The target is a DUF4304 domain-containing protein from Cytophagales.

Target sequence: MTSTSFETLLYQHLTPLFQRHQFVLLPEKRQYRNLTDAGFQTVMLFPTFYDHETILDVQLGCRNDQVEQIAQQFQTSQAISRPDANTLTAFITQFADYSSARFSIHSEKELLAVCDQIEQFFVSVGFDFLTASCALPAIDRLLNGQPEQLCPYVPNQMHRCYKGLIAASLNHNRHFKDLVDTYRHVFVQQTQNSYEQIRFERLIAFLQHYSAN

Starting binder sequence: MSFLAEVLKNLLKEVKKDSEKLEKMLEQSVKDLEHALKNPKVPSVVSIPVVGPGGKLQKMYIGLYEKDEEDIEELEEILEEAKKVLEEVRRRRR

Backbone model:
């Protein structure tokens, strides 16, 4: 099966479900996107073509424009292909009962069966997660609930520190000052680059000025 | 050194059990990383073993659509460290 015929069949089978939920296929980005009041939701498809199999990974993403607009003022790069283009992301393997859902596909028949499994995930879990996770309270909870642990929703932990503090500030998280202390510690452990440290401190100062409101 | 390379460098200090599971995860990480580096203009997913809540092994996933020069350098650092840790795990299991 060629990469082109794989993607054609994949989109042909998945699009009706996502279209019914207001997602539009962006084939050049290998994603479905649904615009929301707060930003957008995404479903991103990652086929990896090996000689004898295709591995398909599926990622959910949610962007909150307020969080990202503030983060962009203090970050140096912005790549749509990185998790940072979304506020948070999750692969379907990160959800209970789906930990083995990194799909190995050898035929058209197997691809169709995988499409059914993907659709079942979204109907049962995925659309509800996407609907909830763009809201500030959910973003705050998902990024900041266990601040000393690796956050699976923002793999770059420096970016997690940025977005976590922004979400906490906008959501009026009463533990904001404790989060600042925690994330300073995390940030210092992760980089010796003084420019990155200066940018992070500028974000903190910016947020402390506005958190009084 | 990138954050994930540092996580890998310190992985064996934190993992006391499940050396067979860790070896398999690291083998997959190396496979993912080598494919991603060989195909810099193709979307890639890389799985990395990490220590999660309660000291349990889990996977962190990185999705990259396009890889710029800085991405490539970071992935090379992670791959180098993953190979070192994998070799040490294999050595300890013999």
């Amino acid at each position: 099966m060629t990469s082109t015929s794989f993607e054609t069949l994949l989109y042909q089978h998945l699009t009706p479900l996502f279209q019914r939920h207001q997602f539009v296929l962006l084939p050049e980005k290998r994603q479905y996107r649904n615009l929301t009041d707060a930003g957008f939701q995404t479903v991103m498809l990652f086929p990896t073509f090996y000689d004898h199999e295709t591995i398909l990974d599926v990622q959910l993403g949610c962007r909150n424009d307020q969080v990202e607009q503030i983060a962009q003022q203090f970050q140096t790069s912005q790549a749509i292909s990185r998790p940072d283009a979304n506020t948070l992301t999750a692969f379907i393997t990160q959800f209970a009962d789906y930990s083995s859902a990194r799909f190995s596909i050898h035929s058209e028949k197997e691809l169709l069966a995988v499409c059914d499994q993907i659709e079942q995930f979204f109907v049962s879990v995925g659309f509800d997660f996407l609907t909830a996770s763009c809201a500030l309270p959910a973003i705050d909870r998902l990024l900041n609930g266990q601040p000393e642990q690796l956050c699976p929703y923002v793999p770059n932990q420096m970016h997690r520190c940025y977005k976590g503090l922004i979400a906490a500030s906008l959501n009026h998280n009463r533990h904001f000052k404790d989060l600042v202390d925690t994330y300073r510690h995390v940030f210092v452990q992760q980089t010796q680059n003084s420019y990155e440290q200066i940018r992070f401190e500028r974000l903190i100062a910016f947020l402390q000025h506005y958190s009084a409101n | 050194m990138s954050f994930l390379a540092e996580v890998l460098k310190n992985l064996l200090k934190e993992v006391k059990k499940d050396s067979e599971k860790l070896e398999k995860m690291l083998e997959q990480s190396v496979k993912d990383l080598e494919h991603a580096l060989k195909n810099p203009k193709v979307p890639s997913v890389v799985s990395i073993p990490v220590v999660g809540p309660g000291g349990k092994l889990q996977k962190m996933y990185i999705g990259l659509y396009e890889k710029d020069e800085e991405d490539i350098e970071e992935l090379e650092e992670i791959l180098e460290e993953a190979k070192k840790v994998l070799e040490e795990v294999r050595r300890r299991r013999r």

All structures and binding effects described here are computed predictions, and none has been measured.

The first mutant, K31R/M60F, is predicted to bind better than the starting design. On the binder's second helix, R31 keeps the lysine's contact with target Y50 and salt bridge to target E53. On the second strand, F60 lies against target L150 and P155, as methionine did. A rigid ring may suit that nonpolar patch, but neither swap is tested alone. Both carry forward into the template, the best design so far.

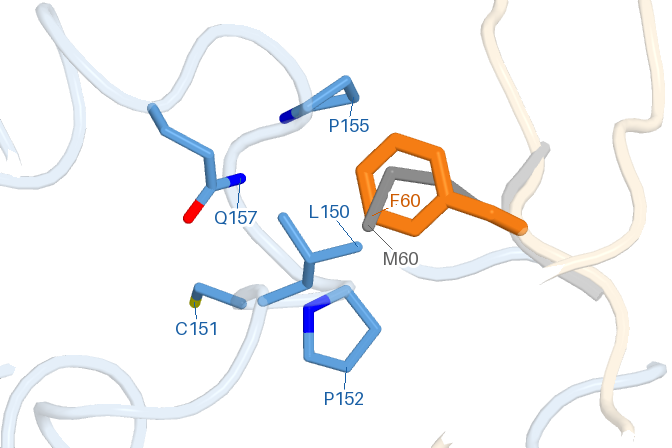
M60F beside target L150, P155 and Q157, with the old side chain gray, the new one orange and target residues blue. Each close-up shows one of several predicted models, with close polar atoms joined by dashes; some don't hold up in repeat predictions, and the text doesn't count them.

With R31E/V42F, computed binding goes down. Glutamate at binder position 31 loses both target Y50 and the salt bridge to target E53, whose charge it now shares. In a binder loop, V42 only grazed target R30, and phenylalanine finds no lasting partner. The charge reversal is the likelier cause.

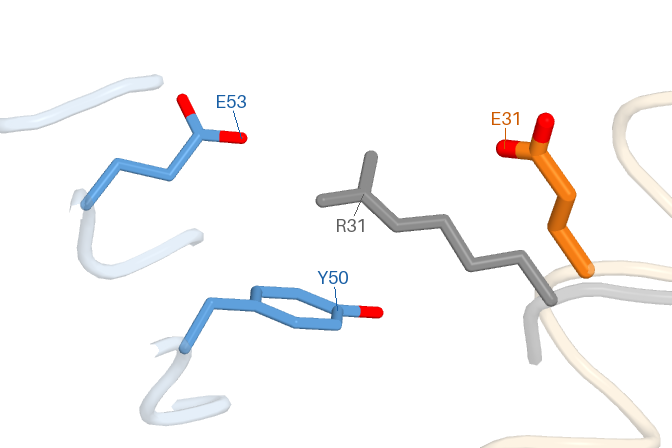
R31E with target Y50 and E53.

R31E/F60V makes the modelled interaction much weaker. E31 again loses its partners, while V60 still reaches target L150 and P155. The steeper drop suggests that a small valine covers this patch less well than a ring.

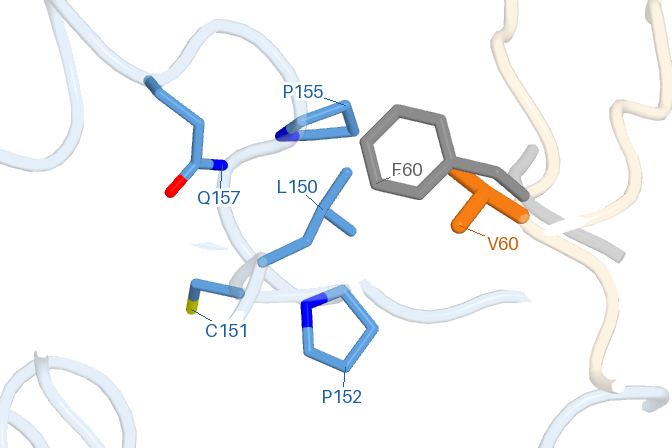
F60V with target L150, P152 and P155.

S44D/Y65N leaves computed binding about level, and the template stays. On the binder's first strand, position 44 skims target F46 as either residue, with aspartate also brushing target T48. In a binder loop, tyrosine 65 rested on target M44, which asparagine hardly reaches, so that contact seems dispensable.

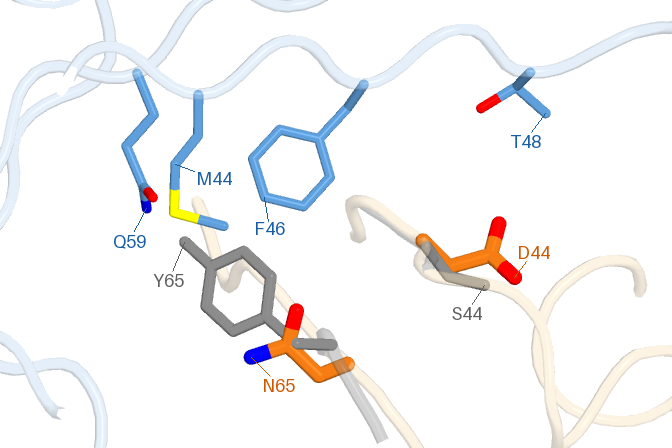
S44D/Y65N with target M44, F46, T48 and Q59.

For Y61W/G63A, both on the binder's second strand, the modelled interaction gets stronger. W61 keeps the tyrosine's contacts with target F91 and T93, adds target Q94 and R102, and hydrogen-bonds to T93. Alanine's methyl group settles against target F46 and F91, which glycine scarcely met, plausibly filling a small hydrophobic gap. The template takes both swaps.

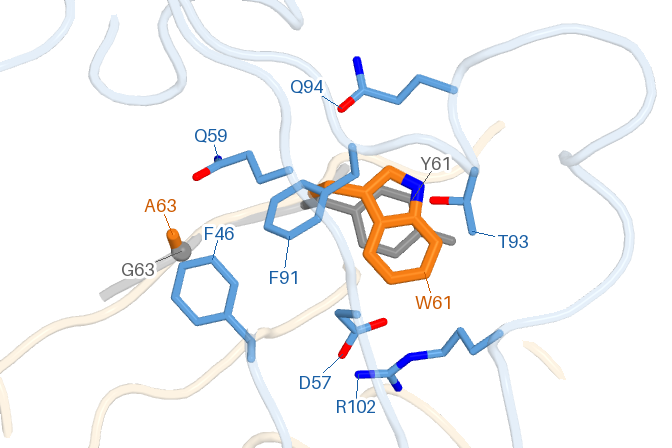
Y61W/G63A with target F46, F91, T93, Q94 and R102.

W61Y/D71A is predicted to bind about as well as the template, which is kept. Tyrosine now makes all of tryptophan's contacts, including the hydrogen bond to target T93. Position 71, on the binder's third helix, stays clear of the target. Either ring seems to serve at 61, hinting that A63 mattered more in the previous gain.

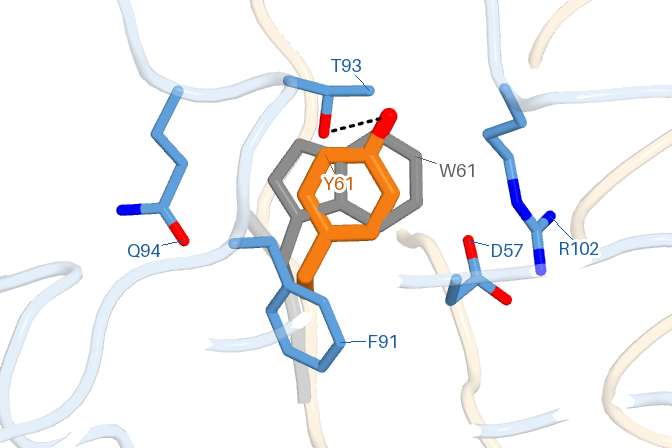
W61Y with target F91, T93, Q94 and R102.

Computed binding also holds steady with F60H/I62L, so neither swap is adopted. Histidine gives up target L150 but stays against target P155 and hydrogen-bonds to its backbone, perhaps an even trade. Binder position 62 remains at the fringe of target F91 and P155, and binder W61 loses its hydrogen bond.

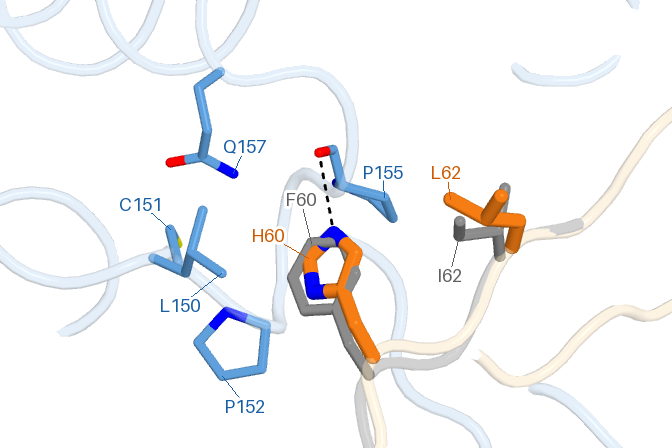
F60H/I62L with target L150, P152 and P155.

The mutant F3L/F60Y is predicted to bind worse. On the binder's first helix, F3 sat against target L150 and Q190, which leucine only brushes. Y60 keeps L150 and forms hydrogen bonds to target Q157 and the backbone of target C151 and P155. However, binder V50 leaves L150 and binder P53 leaves target Q149. Lost nonpolar contact may outweigh the new bonds, though either swap could be responsible.

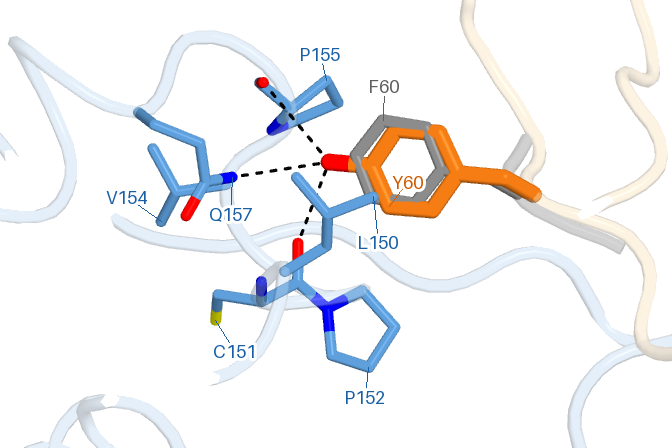
F60Y with target L150, C151, P155 and Q157.

D32Q/V50F sends computed binding sharply down. On the binder's second helix, neutral glutamine forfeits the aspartate's salt bridge to target R102 and merely skims target Y50. On the first strand, F50 meets target L150 as valine did, but its bulk may shift its neighbours. Binder P53 loses target Q149, and binder W61 loses R102.

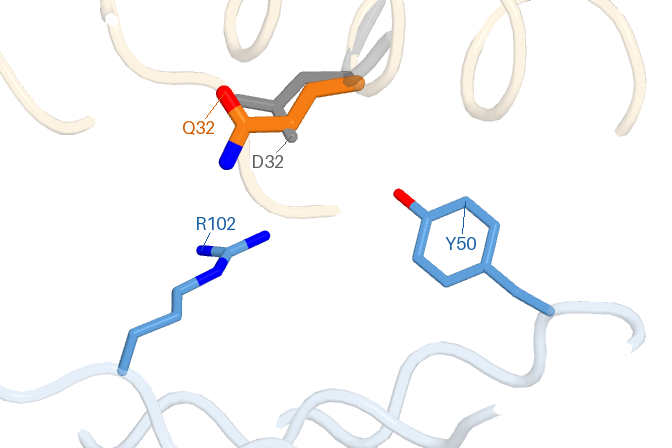
D32Q with target Y50 and R102.

With R31E/A63L, the binder is predicted to bind far worse, and no reliable bound arrangement emerges. New contacts therefore cannot be read. E31 featured in earlier losses, and leucine may overfill the space that alanine occupies against target F46 and F91.

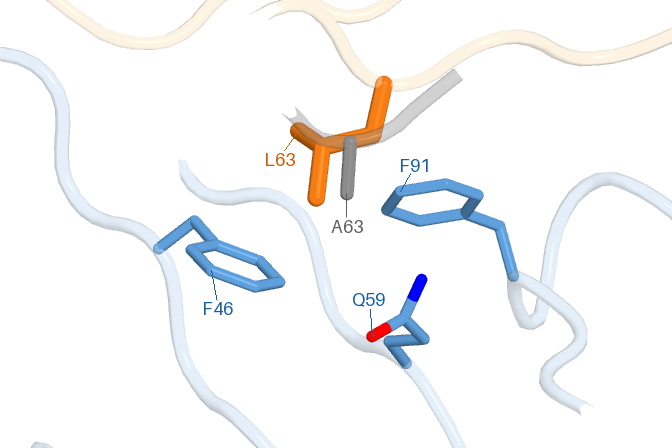
A63L with target F46, Q59 and F91.

Computed binding goes up with Q28E/K67N. On the binder's second helix, Q28 already lay against target R102, and the similarly sized glutamate keeps that contact while adding a salt bridge. Loop position 67 has no persistent partner before or after, so a second acid beside R102 is the likely explanation. Both swaps join the template.

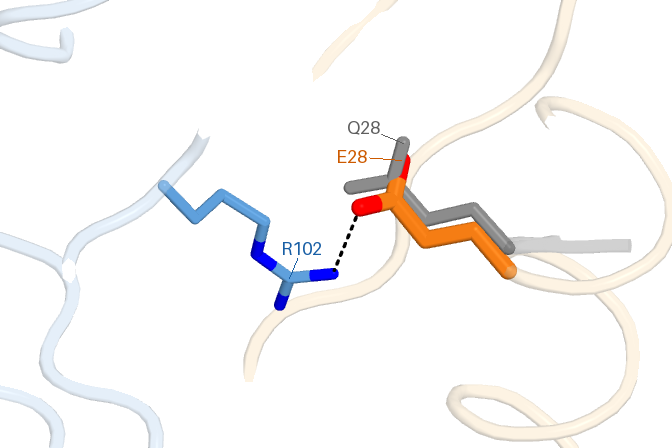
Q28E with target R102.

The modelled interaction gets much weaker with S47E/F60D. On the binder's first strand, E47 lies closer against target R102 than serine did, but forms no salt bridge, and binder E28 loses its close fit there. D60 abandons target L150 and P155, and binder V50 also slips off L150. A short, charged side chain is probably a poor match for this nonpolar patch.

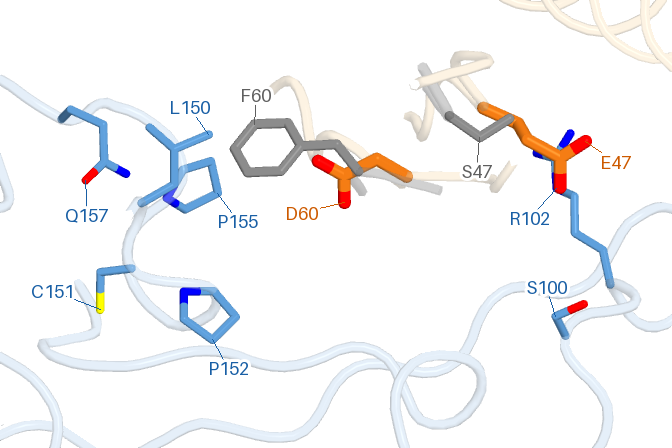
S47E/F60D with target R102, L150 and P155.

S44F/P53N is predicted to bind far worse. F44 only skirts target F46 and T48, despite its size. Binder P53, on the first strand, rested on target Q149, whereas asparagine just grazes it and target Q146. These small contact changes do not explain so large a drop, although proline's rigidity may help shape the binder.

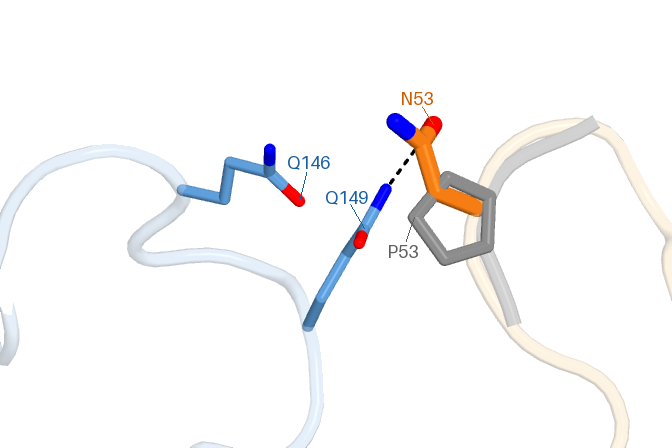
P53N with target Q146 and Q149.

Under E28V/F60V, computed binding falls steeply. V28 loses the salt bridge and most of its contact with target R102, and binder R31 now sits near that like charge. V60 retains target L150 but not P155. Both sites appear to suffer, in unknown proportions.

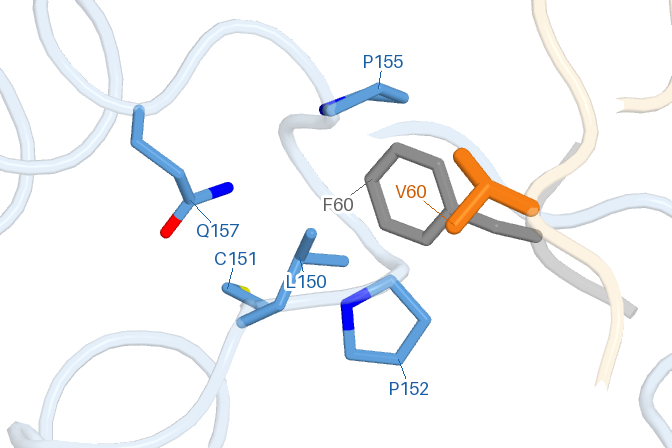
F60V with target L150, P152 and P155.

D32Q/F60Q likewise gives a much weaker modelled interaction. Q32 cannot replace the salt bridge to target R102, and binder E28 fits less closely against that arginine. Q60 keeps target P155 but loses L150, as histidine did, so the missing charge at 32 may account for much of the loss.

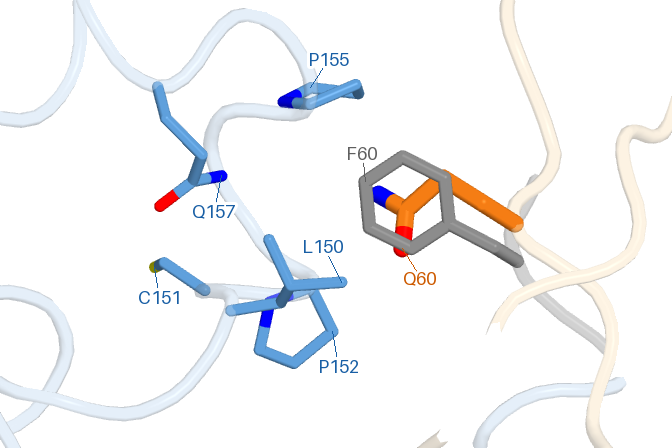
F60Q with target L150, P152 and P155.

The mutant D32Q/V45E is predicted to bind far worse, with no dependable placement on the target. In the template, V45 on the binder's first strand nestles against target F46, D57 and F91. Glutamate would put a negative charge between two aromatic rings and beside another acid, while Q32 again removes the charge facing target R102.

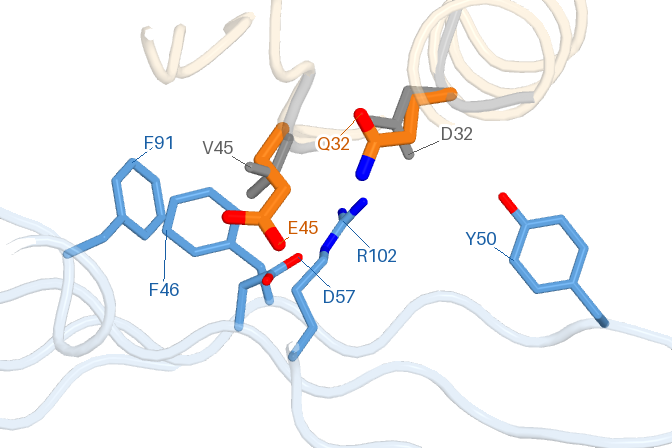
V45E/D32Q, laid onto the template's pose, with target F46, Y50, D57, F91 and R102.

The best design overall carries Q28E/K31R/M60F/Y61W/G63A/K67N. It is predicted to bind far better than the starting design, and its interface is modelled with confidence.

Final binder sequence: MSFLAEVLKNLLKEVKKDSEKLEKMLEESVRDLEHALKNPKVPSVVSIPVVGPGGKLQKFWIALYENDEEDIEELEEILEEAKKVLEEVRRRRR

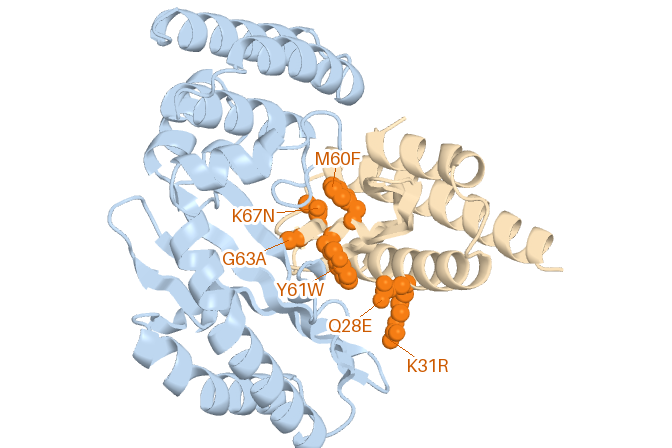
The whole final complex, with the target pale blue, the binder pale orange and side chains that differ from the start as orange spheres.

Against this target, the predictions favor compact nonpolar side chains on target F46 and F91, supplied by binder V45 and A63, with tryptophan or tyrosine at binder 61 reaching across to target T93. Around target L150 and P155, they favor a ring at binder 60, phenylalanine or comparably histidine, supported by binder F3 and V50, with binder P53 on target Q149. Along the binder's second helix, they favor matched charges: acids at 28 and 32 for target R102, and a positive residue at 31 for target E53. Binder H35 also rests on target T48 and Y50, but is never varied.

The predictions disfavor reversing or removing those charges, placing an acid at binder 45 or 60, shrinking 60 to valine, and adding bulk at 50 or 63. Extra hydrogen bonds at 60 bring no computed gain in the mutants tried. Because every swap is tested with a partner, these preferences for individual positions remain inferences.